Changes to a minibinder against a Tox-REase-9 domain-containing protein

The target is a Tox-REase-9 domain-containing protein from Actinomycetes.

Target sequence: MSYKNALGAGCDFEVTLPSGLRPDAVDWKNRVVRELKSDAKSSQATGRRQLKQYVAELEEMTGQSWTGHLDTYKRFG

Starting binder sequence: SALRSPKRYFLRRLRRLLRRASGNRRDIRRMFRNILSFMRIFRRAVRAEGGGDDPERYLRELRNEAKNALRKDNLDPDDFEDFVRRLIRIVERM

Predicted structure:
């Protein structure tokens, strides 16, 4: 809920790519794909790996450059 | 053209899906759901490339047909294969 509100109406949150991959948000206009993870090191590493896969597929699909952006939330206050 | 990369990518994925359908009758319902997702994503990919026409006008009837098929208790794999072949022909013409 708050992640969707923070990113606004410009992002698509209901994306399953043809490969079966499910990015957390896709900004089709700005060509940014986003993944939300906790700030744990292992979670961030997983997120960066996922983003590389999303970007590769989106670039192949559109023929355009895409940016992967890792968003994090703090596990504690 | 704005359609070249999305057409090539989605035709490759649709042809792969057609091959899988011939070997797996149990997955037809999931494959129809995936087709609805593919059609939505194709539309978004075309629009992101700055394409002129919205592919929705070509795809709306097929999208509605897929939704109707998903309401059935039993799905015929031959109907799914026919649906995918028709979708491929439409995308090829774009």
């Amino acid at each position: 809920m708050s992640y969707k509100n923070a990113l606004g109406a410009g992002c698509d949150f209901e994306v399953t790519l043809p490969s079966g991959l499910r990015p957390d948000a896709v900004d089709w206009k700005n060509r940014v794909v986003r993944e939300l993870k906790s700030d744990a090191k292992s979670s961030q590493a997983t997120g960066r790996r996922q983003l590389k896969q999303y970007v590769a597929e989106l670039e192949e699909m559109t023929g355009q450059s895409w940016t992967g952006h890792l968003d994090t939330y703090k596990r504690f206050g | 053209s704005a359609l070249r990369s999305p057409k090539r990518y989605f035709l490759r994925r649709l042809r792969r899906l057609l091959r899988r359908a011939s070997g797996n009758r149990r997955d037809i319902r999931r494959m129809f759901r995936n087709i609805l997702s593919f059609m939505r994503i194709f539309r978004r990919a075309v629009r992101a490339e700055g394409g002129g026409d919205d592919p929705e006008r070509y795809l709306r009837e097929l999208r509605n047909e897929a939704k109707n098929a998903l309401r059935k208790d039993n799905l015929d794999p031959d109907d799914f294969e026919d649906f995918v072949r028709r979708l491929i022909r439409i995308v090829e013409r774009m």

All structures and binding effects described here are computed, not measured.

What happens when the binder's second helix takes Arg40→Phe? The mutant is predicted to bind worse than the starting design, which remains the baseline. Arg40 forms a salt bridge with target Asp12 and a hydrogen bond to the backbone of target Glu14. Phenylalanine can make neither, and the mutant cannot be placed reliably.

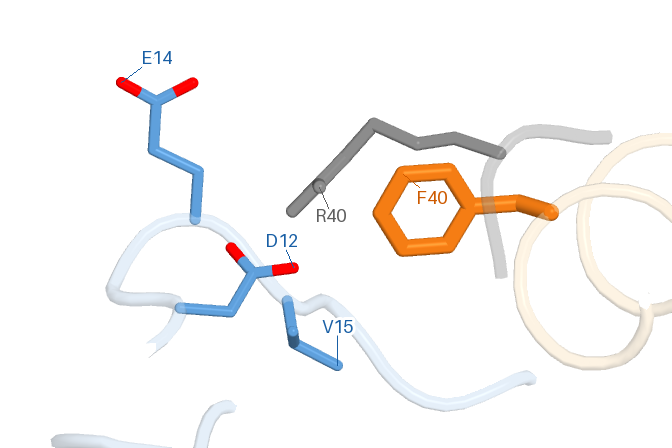
Arg40→Phe near target Asp12, Glu14 and Val15, with the old side chain gray, the new one orange and target residues blue. Dashes in these pictures mark polar contacts in a single prediction; the text follows the consensus of the predictions, so the two can differ.

How do the binder changes Ser5→Thr, Ser37→Asp and Glu49→Met fare together? They are predicted to stabilize the complex and become the baseline. Thr5 still meets target Thr62, and Met49 still meets target Thr62 and Gln64. Asp37 keeps serine's hydrogen bond to the target's Thr16 backbone and now rests against Val15 and Thr16. That closer fit may help, but no single change can take the credit.

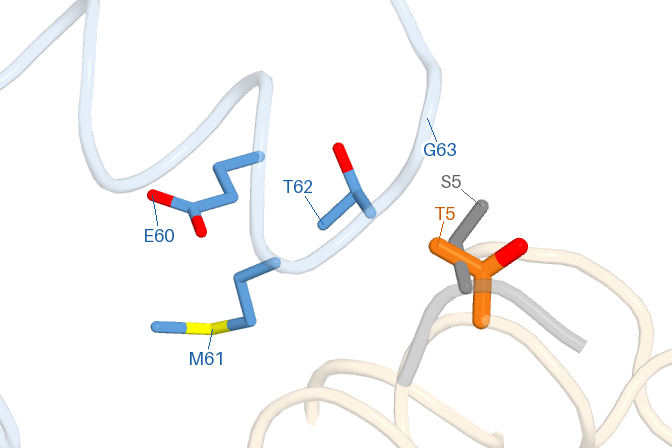
Ser5→Thr near target Glu60, Met61, Thr62 and Gly63.

What does Ala45→Arg do in the binder's second helix? It is predicted to destabilize the complex greatly and is dropped. Ala45 sits against target Met61, whereas the mutant finds no dependable position. A long, charged side chain probably cannot fit where a methyl group does.

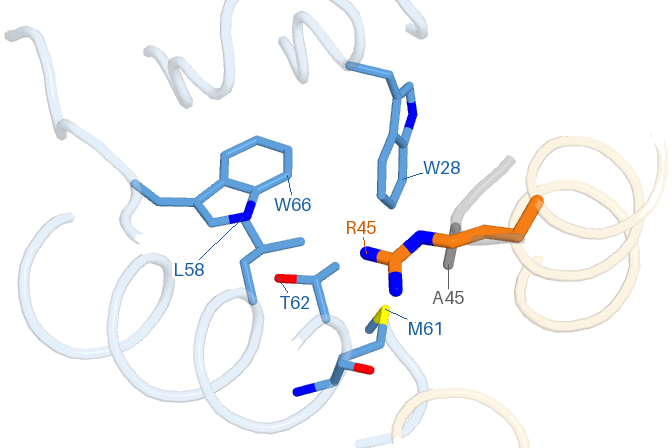
Ala45→Arg laid onto the earlier pose, near target Trp28, Met61 and Thr62.

What about Arg44→Asn, next door on the binder? Predicted binding is about the same, so the baseline stays. Asparagine replaces the salt bridge to target Asp12 with a hydrogen bond and still touches target Trp28, while binder Met49 loses its contacts. A positive charge seems dispensable here.

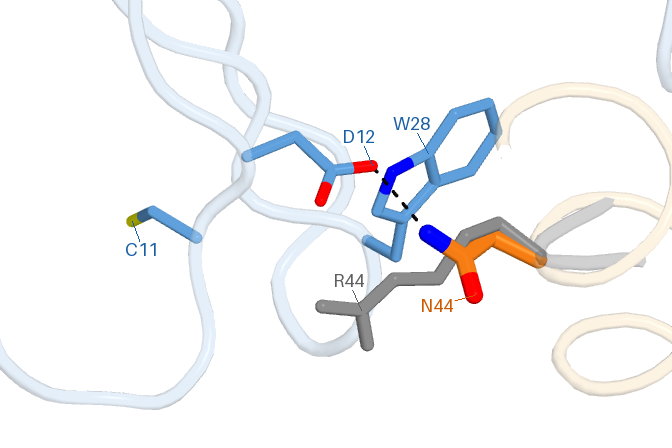
Arg44→Asn near target Cys11, Asp12 and Trp28.

How does a binder with Phe10→Ile, Asn34→Leu and Ile41→Met compare? It comes out far behind in the prediction, with no trustworthy pose, and is discarded. In the baseline, Phe10 covers target Pro18 and Met61, Asn34 grazes Thr16, and Ile41 nestles against Val15, Trp28 and Met61. Reshaping two hydrophobic contacts may spoil the fit, though the effects cannot be separated.

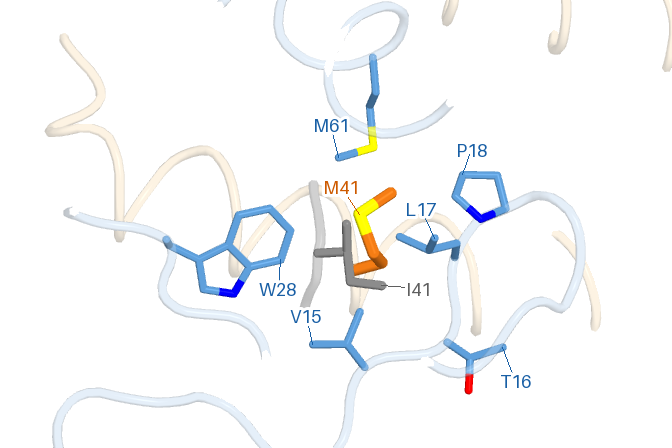
Ile41→Met near target Val15, Leu17, Trp28 and Met61.

What follows from Arg13→Glu in the binder's first helix? Predicted binding hardly moves, and Arg13 is retained. Arginine lies against target Pro18 and Ser19, while glutamate reaches only Pro18. Since even a charge reversal is tolerated, this position probably contributes little through its charge.

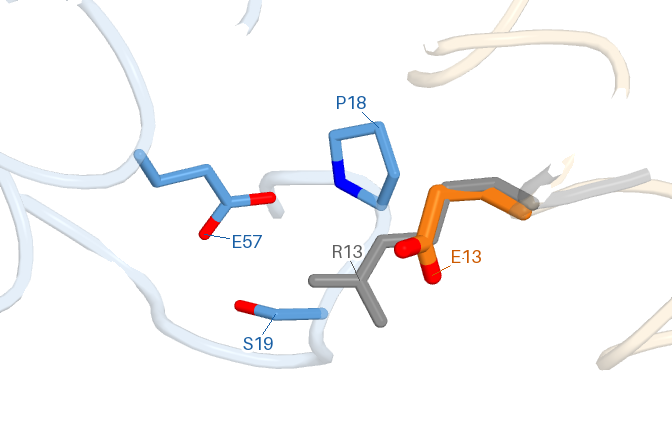
Arg13→Glu near target Pro18, Ser19 and Glu57.

What is the effect of binder Ile41→Tyr? It is predicted to weaken binding sharply and is not kept. Isoleucine fits among target Val15, Trp28 and Met61, but the mutant's placement is uncertain. Tyrosine's ring and hydroxyl are probably too bulky and polar for this hydrophobic pocket.

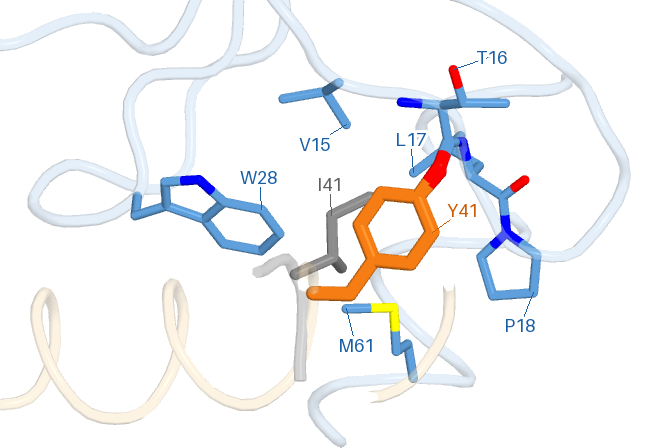
Ile41→Tyr near target Val15, Leu17, Trp28 and Met61.

How does the binder fare with Phe10→Val? It is predicted to bind much worse, so Phe10 stays. The ring spans target Pro18 and Met61, and with valine no convincing complex emerges. A short, branched side chain probably cannot cover both.

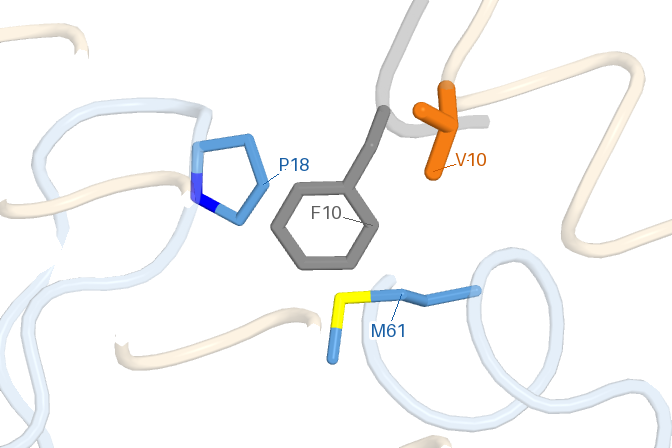
Phe10→Val near target Pro18 and Met61.

What if the binder carries Arg13→Ser and Ala45→Met? The pair is predicted to destabilize the complex severely and is rejected. Arg13 originally meets target Pro18 and Ser19, and Ala45 meets Met61, but the mutant has no reliable pose. Crowding at position 45 is the likelier cause, given that arginine does poorly there and position 13 tolerates glutamate.

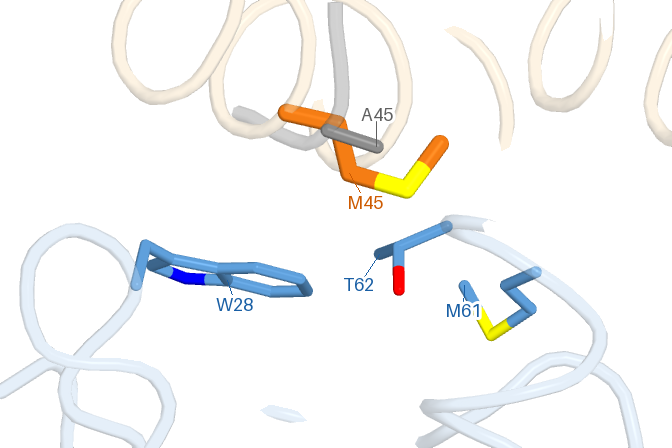
Ala45→Met near target Trp28, Met61 and Thr62.

Where does Ile41→Val leave the binder? It comes out ahead in the prediction, and Val41 joins the baseline. Valine keeps the contacts with target Trp28 and Met61 and trades Val15 for Leu17. Still branched and hydrophobic but one carbon smaller, it may let the helix settle more comfortably.

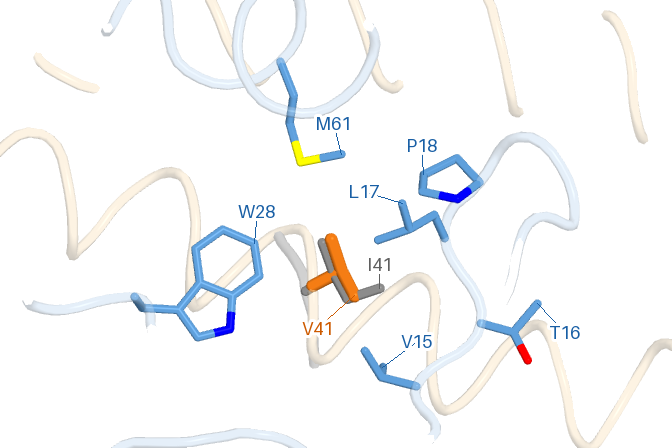
Ile41→Val near target Val15, Leu17, Trp28 and Met61.

What comes of combining Tyr9→Met, Arg12→Tyr and Arg40→Asn in the binder? The mutant is predicted to bind far worse, cannot be positioned with confidence, and is set aside. Tyr9 lies across target Pro18, Glu57, Glu60 and Met61 and hydrogen-bonds to Glu57. Binder Arg12 forms a salt bridge with target Glu60, while Arg40 by now only brushes target Asp12. Losing both polar links to the target's helix may explain the result.

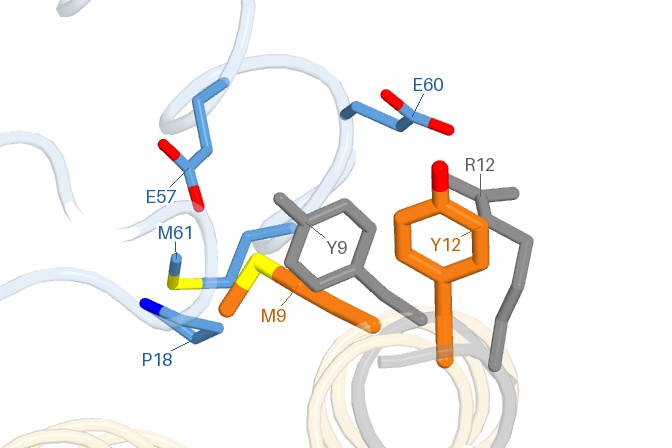
Tyr9→Met and Arg12→Tyr laid onto the earlier pose, near target Pro18, Glu57, Glu60 and Met61.

What does binder Arg40→Phe do on the present baseline? Predicted binding is essentially unchanged, and the change is not adopted. Phe40 leans on target Asp12. Elsewhere, binder Arg13 gains a salt bridge to target Glu57 and Ala48 meets Trp28, while Asp37 loses its Val15 contact and hydrogen bonds to Thr16. Arg40 is less engaged than in the starting design, so replacing it presumably costs less.

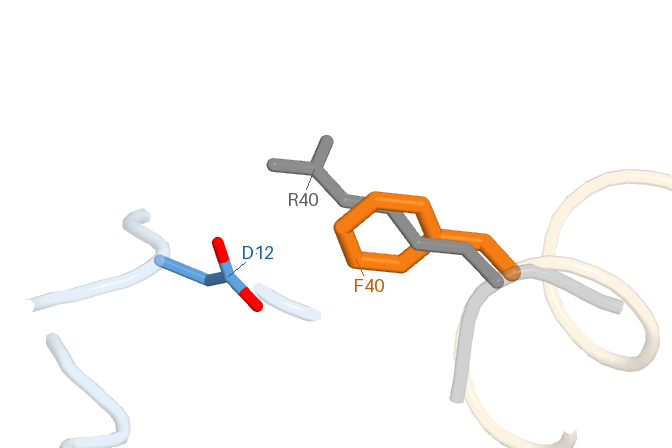
Arg40→Phe beside target Asp12.

How do Val41→Tyr, Ala45→Pro and Met49→Glu affect the binder? They are predicted to weaken binding greatly and are abandoned. In the baseline, Val41 meets target Leu17, Trp28 and Met61, Ala45 meets Met61, and Met49 meets Thr62. The mutant yields no credible pose. Tyrosine may again overfill the pocket, and proline tends to disrupt helices.

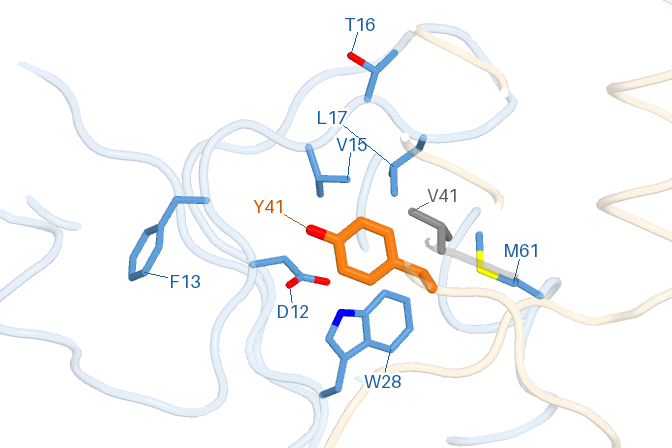
Val41→Tyr laid onto the earlier pose, near target Val15, Leu17, Trp28 and Met61.

What results from Pro6→Leu in the binder's first helix? The mutant comes out behind in the prediction, so Pro6 stays. Proline only skims target Met61, whereas leucine presses against Met61 and Thr62. Binder residues Arg40, Arg44 and Ala45 also gain contacts, but Asp37 loses target Val15 and its bond to the Thr16 backbone, and Val41 loses Leu17. The added bulk may shift the binder out of its better fit.

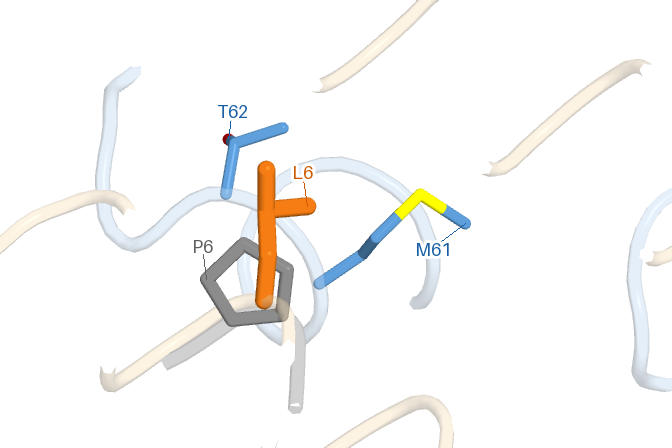
Pro6→Leu near target Met61 and Thr62.

What about Phe10→Met in the binder? It is predicted to bind worse and is not carried forward. Unlike phenylalanine, methionine holds no lasting contact with target Pro18 or Met61. Together with the valine result, this suggests that the broad, rigid ring matters beyond being hydrophobic.

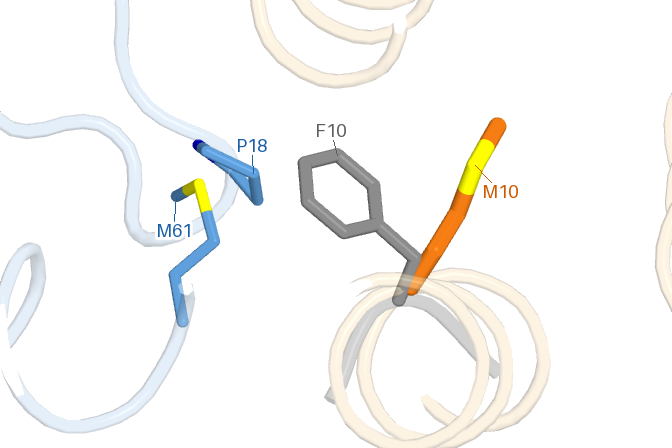
Phe10→Met near target Pro18 and Met61.

How does the binder respond to Arg12→His, Arg44→Asp and Ala45→Gly? The mutant falls far behind in the prediction, without a dependable pose, and the baseline stands. The changes remove the arginines that pair with target Glu60 and Asp12, along with the methyl group against Met61. Asp44 may repel target Asp12, unlike the tolerated neutral asparagine, and glycine may loosen the helix.

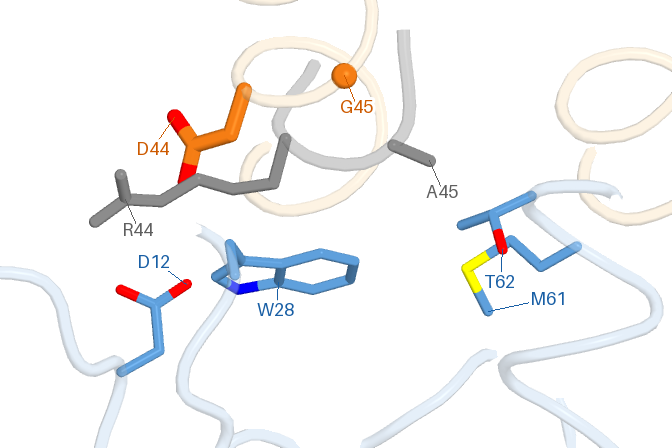
Arg44→Asp and Ala45→Gly laid onto the earlier pose, near target Asp12, Trp28, Met61 and Thr62.

What happens with Ala2→Pro in the binder's opening loop and Val46→Leu in its second helix? They are predicted to destabilize the complex and are dropped. Neither position touches the target consistently before or after, so the contacts do not explain the loss.

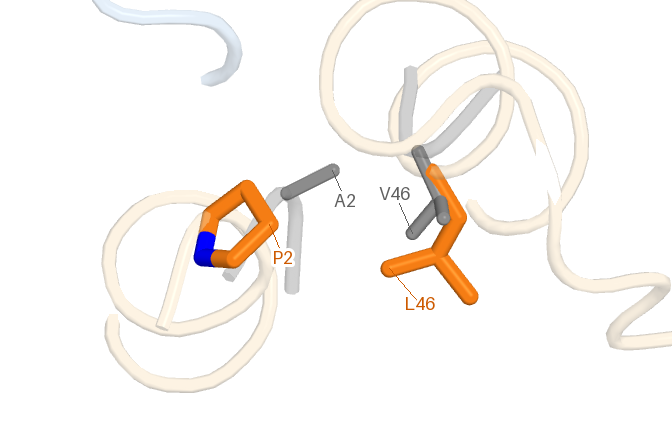
Ala2→Pro and Val46→Leu, with no target residue close enough to draw.

What do Arg40→Gln and Ala48→Leu do for the binder? They are predicted to strengthen binding, and both are kept. Gln40 rests against target Asp12 and hydrogen-bonds to it, where arginine made only glancing contact. Ala48 scarcely reaches target Trp28 and Gln64, whereas Leu48 meets Arg31, Thr62 and Gln64. Binder Val41 also picks up target Val15. Either change, or both, could be responsible.

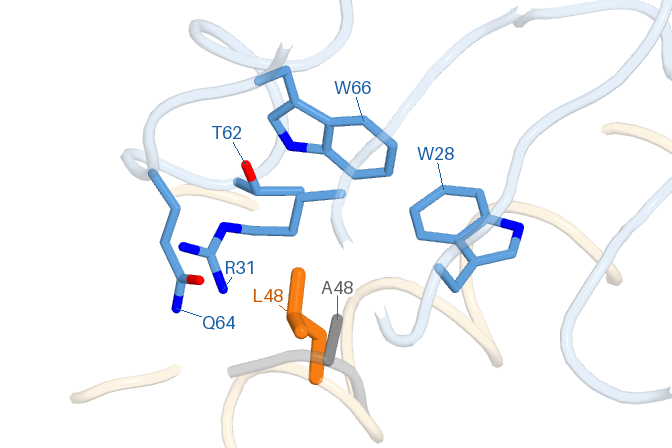
Ala48→Leu near target Trp28, Arg31, Thr62 and Gln64.

This mutant is the best design overall and is predicted to bind far better than the starting one, with a confidently modelled interface. It carries Ser5→Thr, Ser37→Asp, Arg40→Gln, Ile41→Val, Ala48→Leu and Glu49→Met.

Final binder sequence: SALRTPKRYFLRRLRRLLRRASGNRRDIRRMFRNILDFMQVFRRAVRLMGGGDDPERYLRELRNEAKNALRKDNLDPDDFEDFVRRLIRIVERM

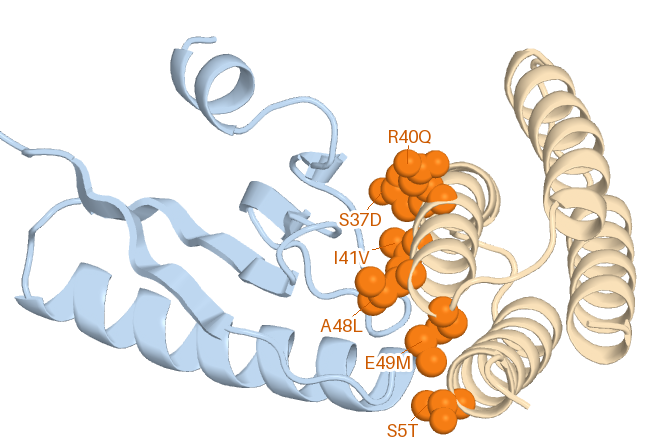
The whole final complex, with the target pale blue, the binder pale orange and side chains that differ from the start shown as orange spheres.

The predictions favor a close hydrophobic fit over target Val15, Leu17, Pro18, Trp28 and Met61. On the binder, that means an aromatic ring at position 10, a small branched side chain at 41 and alanine at 45, with Phe38 also covering target Pro18. Around this core, the best model has binder Tyr9 and Arg12 bonding to target Glu57 and Glu60, Asp37 to Thr16, and Gln40 and Arg44 to Asp12. Binder Thr5 and Leu48 meet the target around Thr62. Support for most of these outer residues comes from combined changes, and positions 13 and 44 each tolerate another polar side chain.

The predictions disfavor replacing the binder's Phe10 ring, putting bulky residues at 41 or 45, and placing leucine at 6. More tentatively, they argue against an acid facing target Asp12 and against proline or glycine at binder position 45.